Target, a GntR domain protein: MNSLIDNIKAIQVESPVDKIIGQLKQLISSGQLKPGDRLPSERALSERFGLGRSYVREALLKLEFYGLLRTNPQSGTYVAGLSINVIENIISDIIKFNKDSFNSLVEARCHLEFAVVKLAAERRSEQDLAEIREAMEEYERKIESGASSAVEEDMIFHIKVAKATKSSVLESMILFIIPDLIKSIVENNVCGKDRGRRSIPEHRAIYEAIVNQDPVQAEKAMVEHLDEIWEISKAGFQKV

Starting design, an 80-residue minibinder: SAKKFDFFKALLATSFEEMFAQFFAHVLEHMKELIDNGATDEDFEEAFREIVADSLTPSFTDKLLPKFMDMWRLYRRIRQ

Predicted starting complex, target first:
Amino acid sequence: MNSLIDNIKAIQVESPVDKIIGQLKQLISSGQLKPGDRLPSERALSERFGLGRSYVREALLKLEFYGLLRTNPQSGTYVAGLSINVIENIISDIIKFNKDSFNSLVEARCHLEFAVVKLAAERRSEQDLAEIREAMEEYERKIESGASSAVEEDMIFHIKVAKATKSSVLESMILFIIPDLIKSIVENNVCGKDRGRRSIPEHRAIYEAIVNQDPVQAEKAMVEHLDEIWEISKAGFQKV
Amino acid sequence: SAKKFDFFKALLATSFEEMFAQFFAHVLEHMKELIDNGATDEDFEEAFREIVADSLTPSFTDKLLPKFMDMWRLYRRIRQ
Repeated sequence: MNSLIDNIKAIQVESPVDKIIGQLKQLISSGQLKPGDRLPSERALSERFGLGRSYVREALLKLEFYGLLRTNPQSGTYVAGLSINVIENIISDIIKFNKDSFNSLVEARCHLEFAVVKLAAERRSEQDLAEIREAMEEYERKIESGASSAVEEDMIFHIKVAKATKSSVLESMILFIIPDLIKSIVENNVCGKDRGRRSIPEHRAIYEAIVNQDPVQAEKAMVEHLDEIWEISKAGFQKV
Repeated sequence: SAKKFDFFKALLATSFEEMFAQFFAHVLEHMKELIDNGATDEDFEEAFREIVADSLTPSFTDKLLPKFMDMWRLYRRIRQ
């Protein structure tokens, strides 16, 4: 589990492809590359960036897919310009209008939640604590009433933790993922029979770490809370 | 207008992923205002269409809207 925490931090490292895209996009946005301008060859760009040609090719293909570049066979790659179509292509790629796989939704949730819980412990107000406690207690009440699971109540607990980060970006990302994740969990029946009761002490451990403003313990508690579903996603979802 | 999100300005100023993150945060801030004013699902739909009107086609907005309606309904439930 500790190795997972270290790997999560490394995920924020920008890839060589992303760096190439970033530089080319800045040249386009600054006006240094204008619509109709011809780019240097892949070979020349590879030499200039100091990166393998495969990274350059992938970056150029992505930019062409979005419509920022256009390749004319035999004459090269040209700047196409900005349009509404470019915006829509980028959004379509990021959102992936096809349903995401369960494994990708779990991965996204875990990465966000680990960052979220650390920041919540650092930034929470007393009002945030009251809201997190209420969500924790609603989850407990649902399970104690005899329900075998409380997936939605669990997700509300996590949303209240995300609000405590004081980051609209993190809160909005969690809110966007949650509906699709709930649908995926229900459709795939992925959690064990006793998961509901095991989450009660896990939620409390997270809550107490946030009360104490202890981001290290908060992350540890969240990692332990998400461990089962994380391991299921890593092993591949083959169980019916 | 201040309600509208300028995708072109954001795209020029930042990464693709950050542009999208800024858009989500923008929508969430409007959700907060709408909740405070007692807005309905129909009120949010109209607001969302206005937020993107200058940057997205109506056809694309129709494809995007269901995911944001899910987000809105969840947010409305947890705030009320």

The site was a broad, mostly helical surface. One hydrophobic stretch centred on the target's I87, I90 and I91, and another ran from L175 and F176 to I156 and I159, with charged residues such as K25, E88 and E152 alongside. All structures and effects described here came from computation, and none from experiment. Each round made one or more swaps in the incumbent, the best binder so far.

## Round 1: S15Q and L64R

The binder's loop residue S15 grazed the target's K25, while L64, on helix 4, rested against the target's I95 and F97. Together, the swaps were predicted to weaken binding greatly. No reliable pose emerged. Putting a charge among hydrophobic side chains was a plausible cause, though the two swaps were not separated.

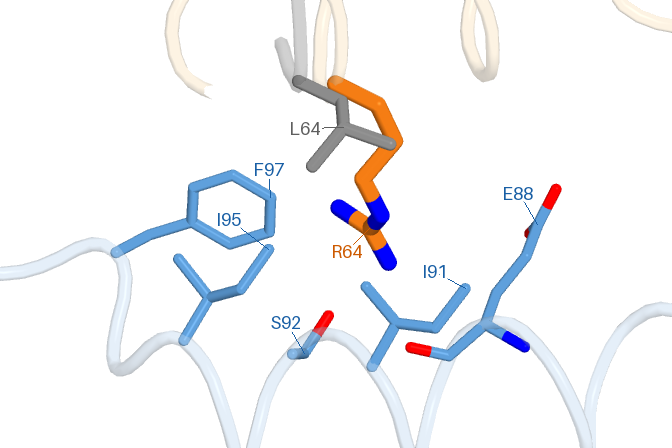
L64R laid onto the earlier design's pose near the target's I91, I95 and F97, with the old side chain gray, the new one orange and target residues blue. Dashes in these pictures mark polar contacts in a single prediction; the text goes by what most predictions agree on, which may be fewer bonds.

## Round 2: D70L

On helix 4, D70 touched the target's P179 and formed a salt bridge with K183, but also sat near the like-charged D180. Leucine brought a large predicted loss. The complex could not be modelled with confidence, but the result suggested that aspartate suited these charged surroundings better than a greasy side chain did.

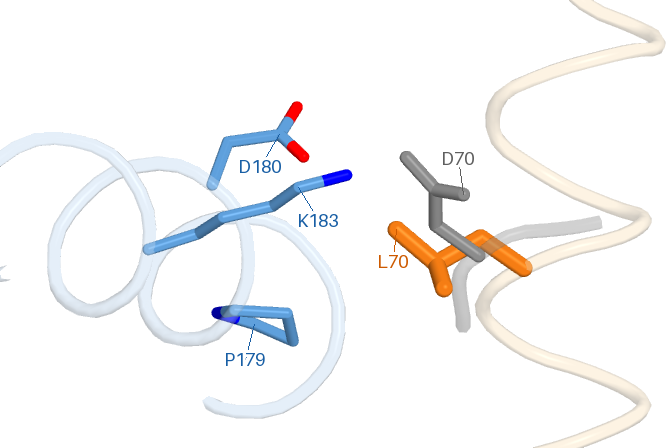
D70L beside the target's P179, D180 and K183.

## Round 3: F16Y, F24Y and D70E

On helix 2, F16 lay among target residues including Y66, L68 and I90, and F24 met the target's F176. D70 paired with the target's K183. This combination was expected to reduce affinity. Each swap was conservative, adding a hydroxyl or one carbon, and without a dependable pose the cause remained unclear.

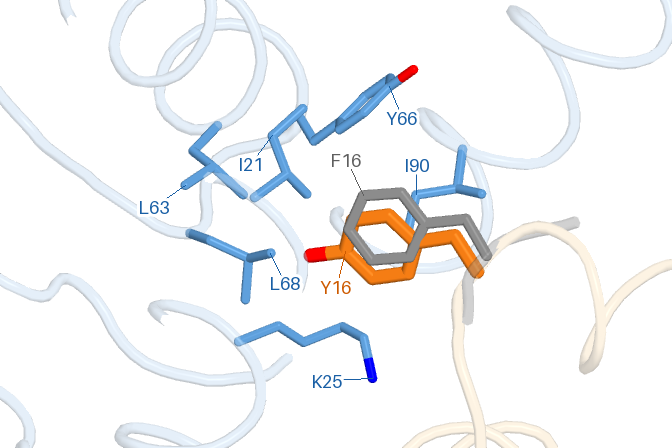
F16Y laid onto the earlier design's pose, near the target's Y66, L68 and I90.

## Round 4: T57R and D70W

The binder's loop residue T57 hydrogen-bonded to the target's E88 through both backbone and side chain, and D70 sat by the target's P179 and K183. The result was a predicted loss, with the binder's placement uncertain. Either bulky replacement might have disrupted a short polar contact.

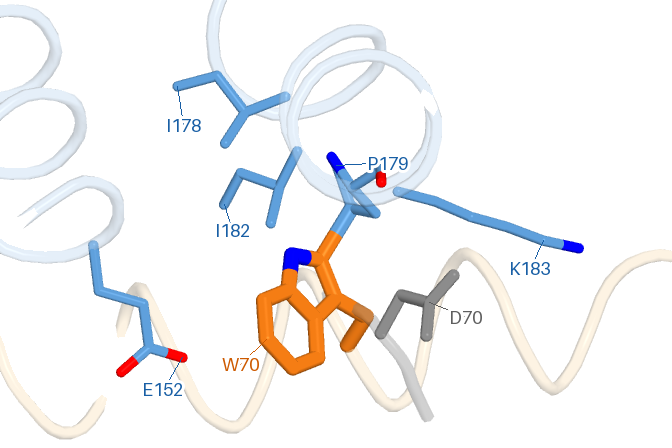
D70W with the target's P179, I182 and K183.

## Round 5: K32N, L56E and L64E

K32, on helix 2, only brushed the target's S168 and E171. The loop residue L56 leaned on the target's I91, and L64 on its I95 and F97. Binding was predicted to weaken sharply, and no trustworthy pose was found. Two new carboxylates facing a hydrophobic surface were the likeliest problem, since stripping water from a charge is costly.

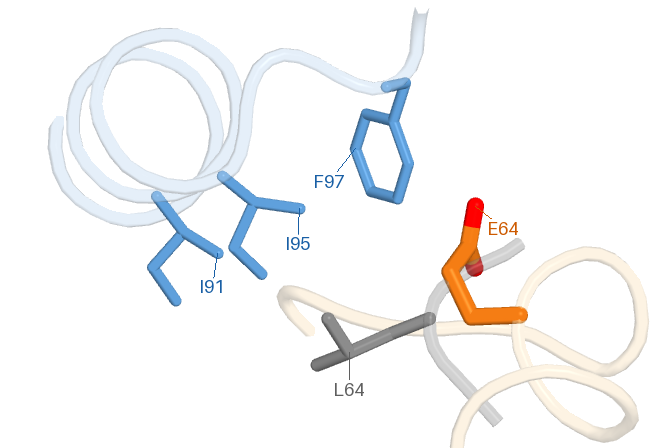
L64E laid onto the earlier design's pose, beside the target's I91, I95 and F97.

## Round 6: L28F, K63A and D70R

L28, on helix 2, contacted the target's S168, E171 and S172. On helix 4, K63 lay against the target's F97 and D70 paired with its K183. A large predicted loss followed. Arginine might have repelled K183, or phenylalanine crowded its neighbours, but the modelled complex was too uncertain to tell.

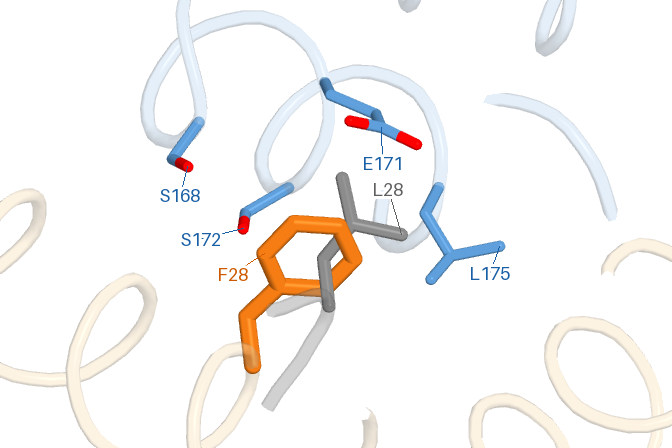
L28F among the target's S168, E171, S172 and L175.

## Round 7: F16V and A25S

Both positions were on helix 2, where F16 reached the target's I21, K25, L63, Y66, L68 and I90, and A25 met its S168 and V169. Predicted affinity was essentially unchanged, so the starting design remained the incumbent. Valine kept only Y66 and I90, while serine hydrogen-bonded to S168. Either the ring's wider contacts mattered little, or the new bond offset their loss.

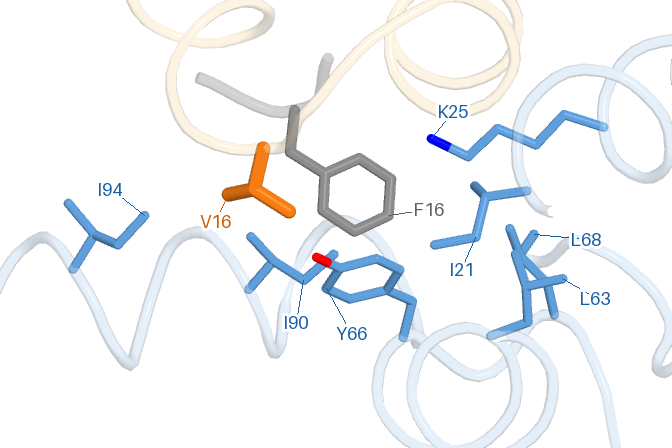
F16V near the target's K25, Y66 and I90.

## Round 8: S15W and R77H

S15 made only glancing contact with the target's K25, whereas R77, on helix 4, formed a salt bridge with the target's E152. The pair was expected to reduce affinity substantially. With no reliable pose, a bulky tryptophan in the loop and a poorly suited histidine both remained possible causes.

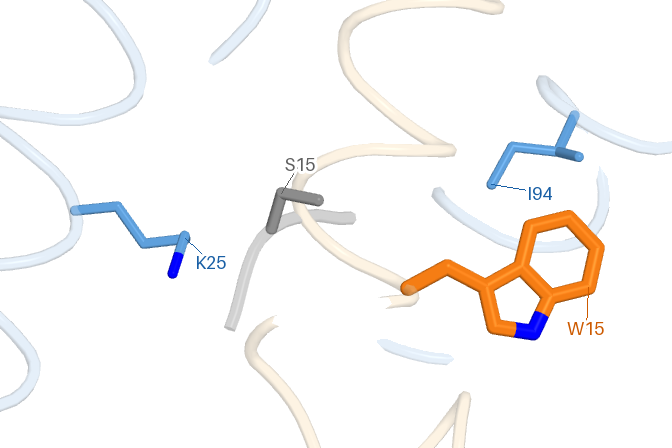
S15W laid onto the earlier design's pose, with the target's K25 and I94.

## Round 9: F24L

The ring of the binder's F24 rested on the target's F176. Leucine produced a large predicted gain, and this variant became the incumbent. L24 kept F176 and added the target's S172 and M173, while the binder's nearby F20 now reached F176 too. The smaller, branched side chain probably let helix 2 fit more closely.

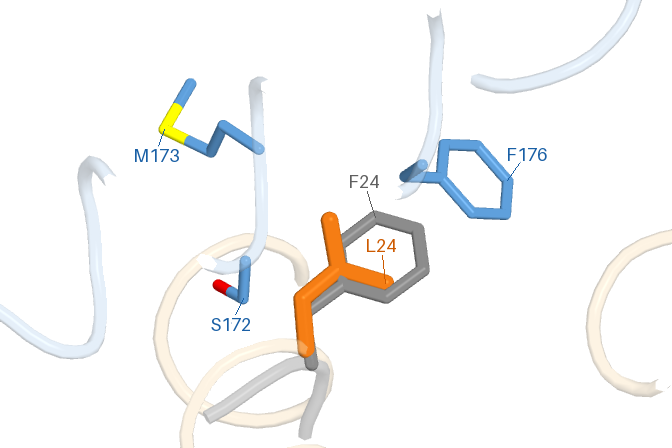
F24L against the target's S172, M173 and F176.

## Round 10: S55I and I78V

The loop residue S55 skimmed the target's I84 and I87. Near the end of helix 4, I78 touched the target's I156 and I159 and made a backbone hydrogen bond to K160. These swaps were predicted to weaken binding and were dropped. I55 settled against I87, and V78 kept the old partners, so local contacts did not explain the loss. Elsewhere, the binder's F8 lost contact with the target's I84.

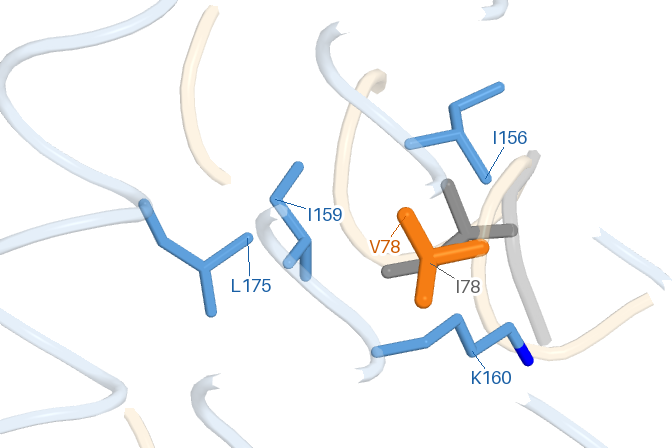
I78V beside the target's I156, I159 and K160.

## Round 11: F16W, L28Y and Y75D

In the incumbent, F16 touched the target's I21, K25, Y66 and I90, and L28 met its S168, E171, S172 and L175. Y75, on helix 4, also lay against L175. The trio gave a predicted loss. Y28 gained a hydrogen bond to E171, but W16 kept only Y66 and I90, and D75 put a charge against L175. That mismatch may have contributed, although no swap was tested alone.

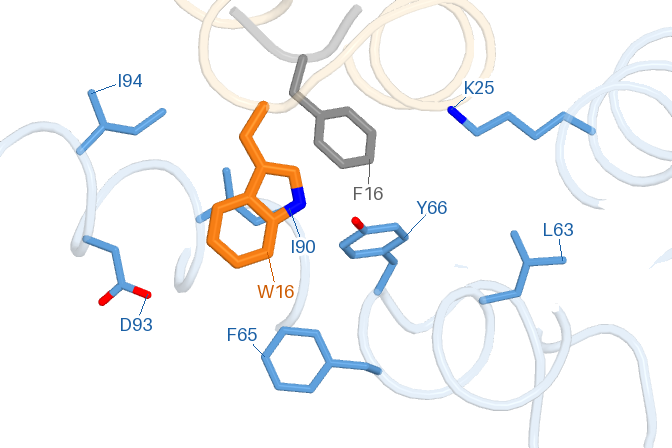
F16W near the target's K25, Y66 and I90.

## Round 12: F16P

Here the only residue replaced was F16, which spanned the target's I21, K25, Y66 and I90 from the start of helix 2. Binding was predicted to stay about the same, and the incumbent stood. Proline touched only I90, suggesting that the ring was dispensable. Proline is also usually tolerated in a helix's first turn, where no backbone NH is needed for helical hydrogen bonding.

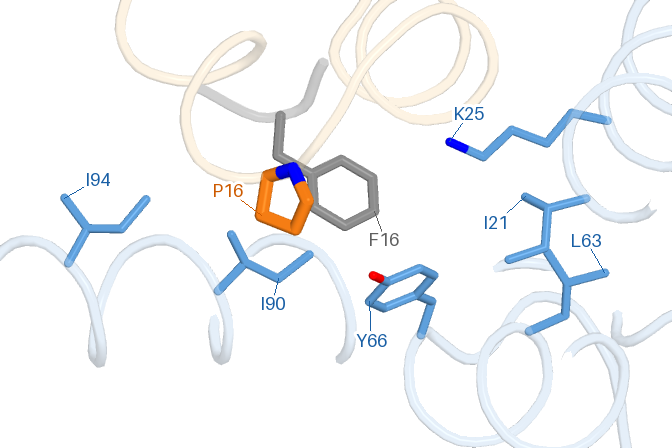
F16P with the target's I21, K25, Y66 and I90.

## Round 13: R77N, I78A and R79M

At the tip of helix 4, R77 paired with the target's E152, I78 sat on its I156 and I159, and R79 had no consistent partner. The set was expected to enhance affinity and joined F24L in the incumbent. N77 hardly reached E152, A78 kept its predecessor's contacts, and M79 lay against the target's K160. Removing positive charge near the target's K160 and K163 may have helped, but no single swap could be credited.

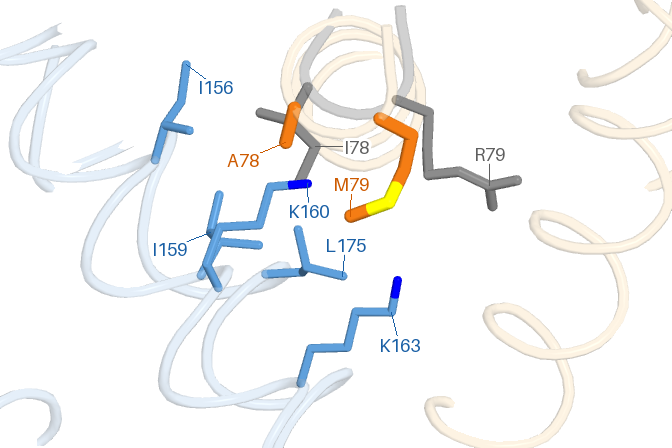
I78A and R79M near the target's I156, I159, K160 and K163.

## Round 14: L64R

In this incumbent, L64 contacted the target's F97. Arginine alone was predicted to weaken binding severely. It hydrogen-bonded to the target's S92 and touched I95, but both it and the binder's F60 lost F97. As rounds 1 and 5 had suggested, a charge seemed a poor substitute for hydrophobic packing here.

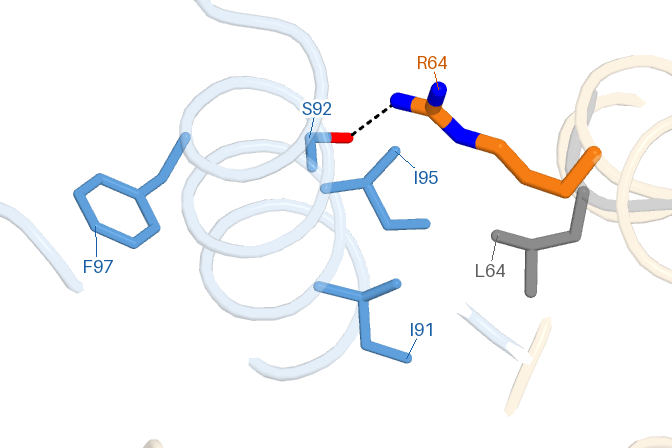
L64R among the target's I91, S92, I95 and F97.

## Round 15: F16P and L74F

F16 occupied the patch around the target's Y66 and I90, while L74, on helix 4, touched the target's I159, I178 and P179. The outcome was a predicted gain, and both swaps were kept. P16 retained Y66 and I90, and F74 reached the target's E152, M155, I156, I159, L175, I178 and I182. Since F16P alone had been neutral in an earlier incumbent, the gain probably came from the ring filling this largely hydrophobic pocket.

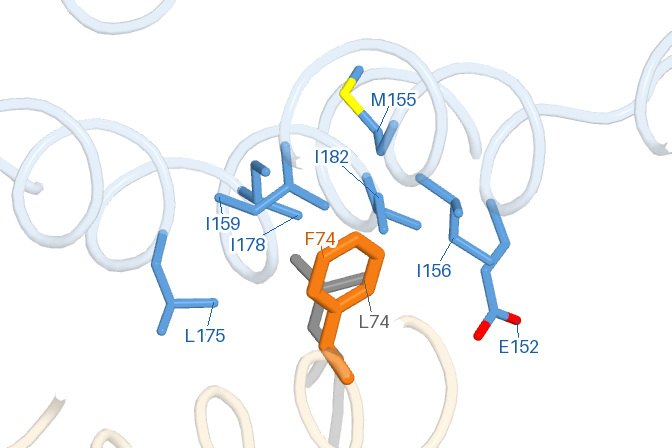
L74F among the target's M155, I156, I159, L175, I178 and I182.

## What the target wanted

The best design carried F16P, F24L, L74F, R77N, I78A and R79M, and was predicted to bind far more strongly than the start.

Final sequence: SAKKFDFFKALLATSPEEMFAQFLAHVLEHMKELIDNGATDEDFEEAFREIVADSLTPSFTDKLLPKFMDMWRFYRNAMQ

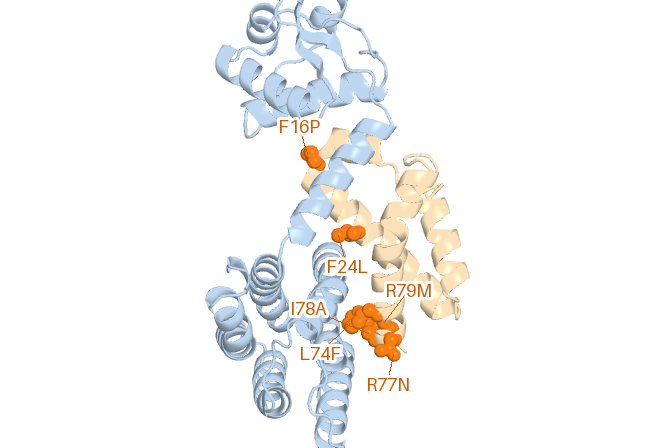
The whole final complex, with the target pale blue, the binder pale orange and side chains that differ from the start as orange spheres.

The predictions favored a hydrophobic binder face with side chains sized to each spot: leucine at 24 against the target's F176, and phenylalanine at 74 among its M155, I159 and I178. The binder's F7, F20, L56, F60 and L64 covered the target's I91. Position 16 tolerated small side chains, and the tip of helix 4 did better with asparagine, alanine and methionine together at 77 to 79.

Among the binder's polar residues, the predictions favored keeping aspartate at 70 and, less certainly, threonine at 57 for its hydrogen bonds to the target's E88. The clearest things to avoid were a charge at binder position 64 and leucine at 70. Acidic residues at 56 and 75, which faced hydrophobic surface, were also suspect, though they were tried only alongside other swaps.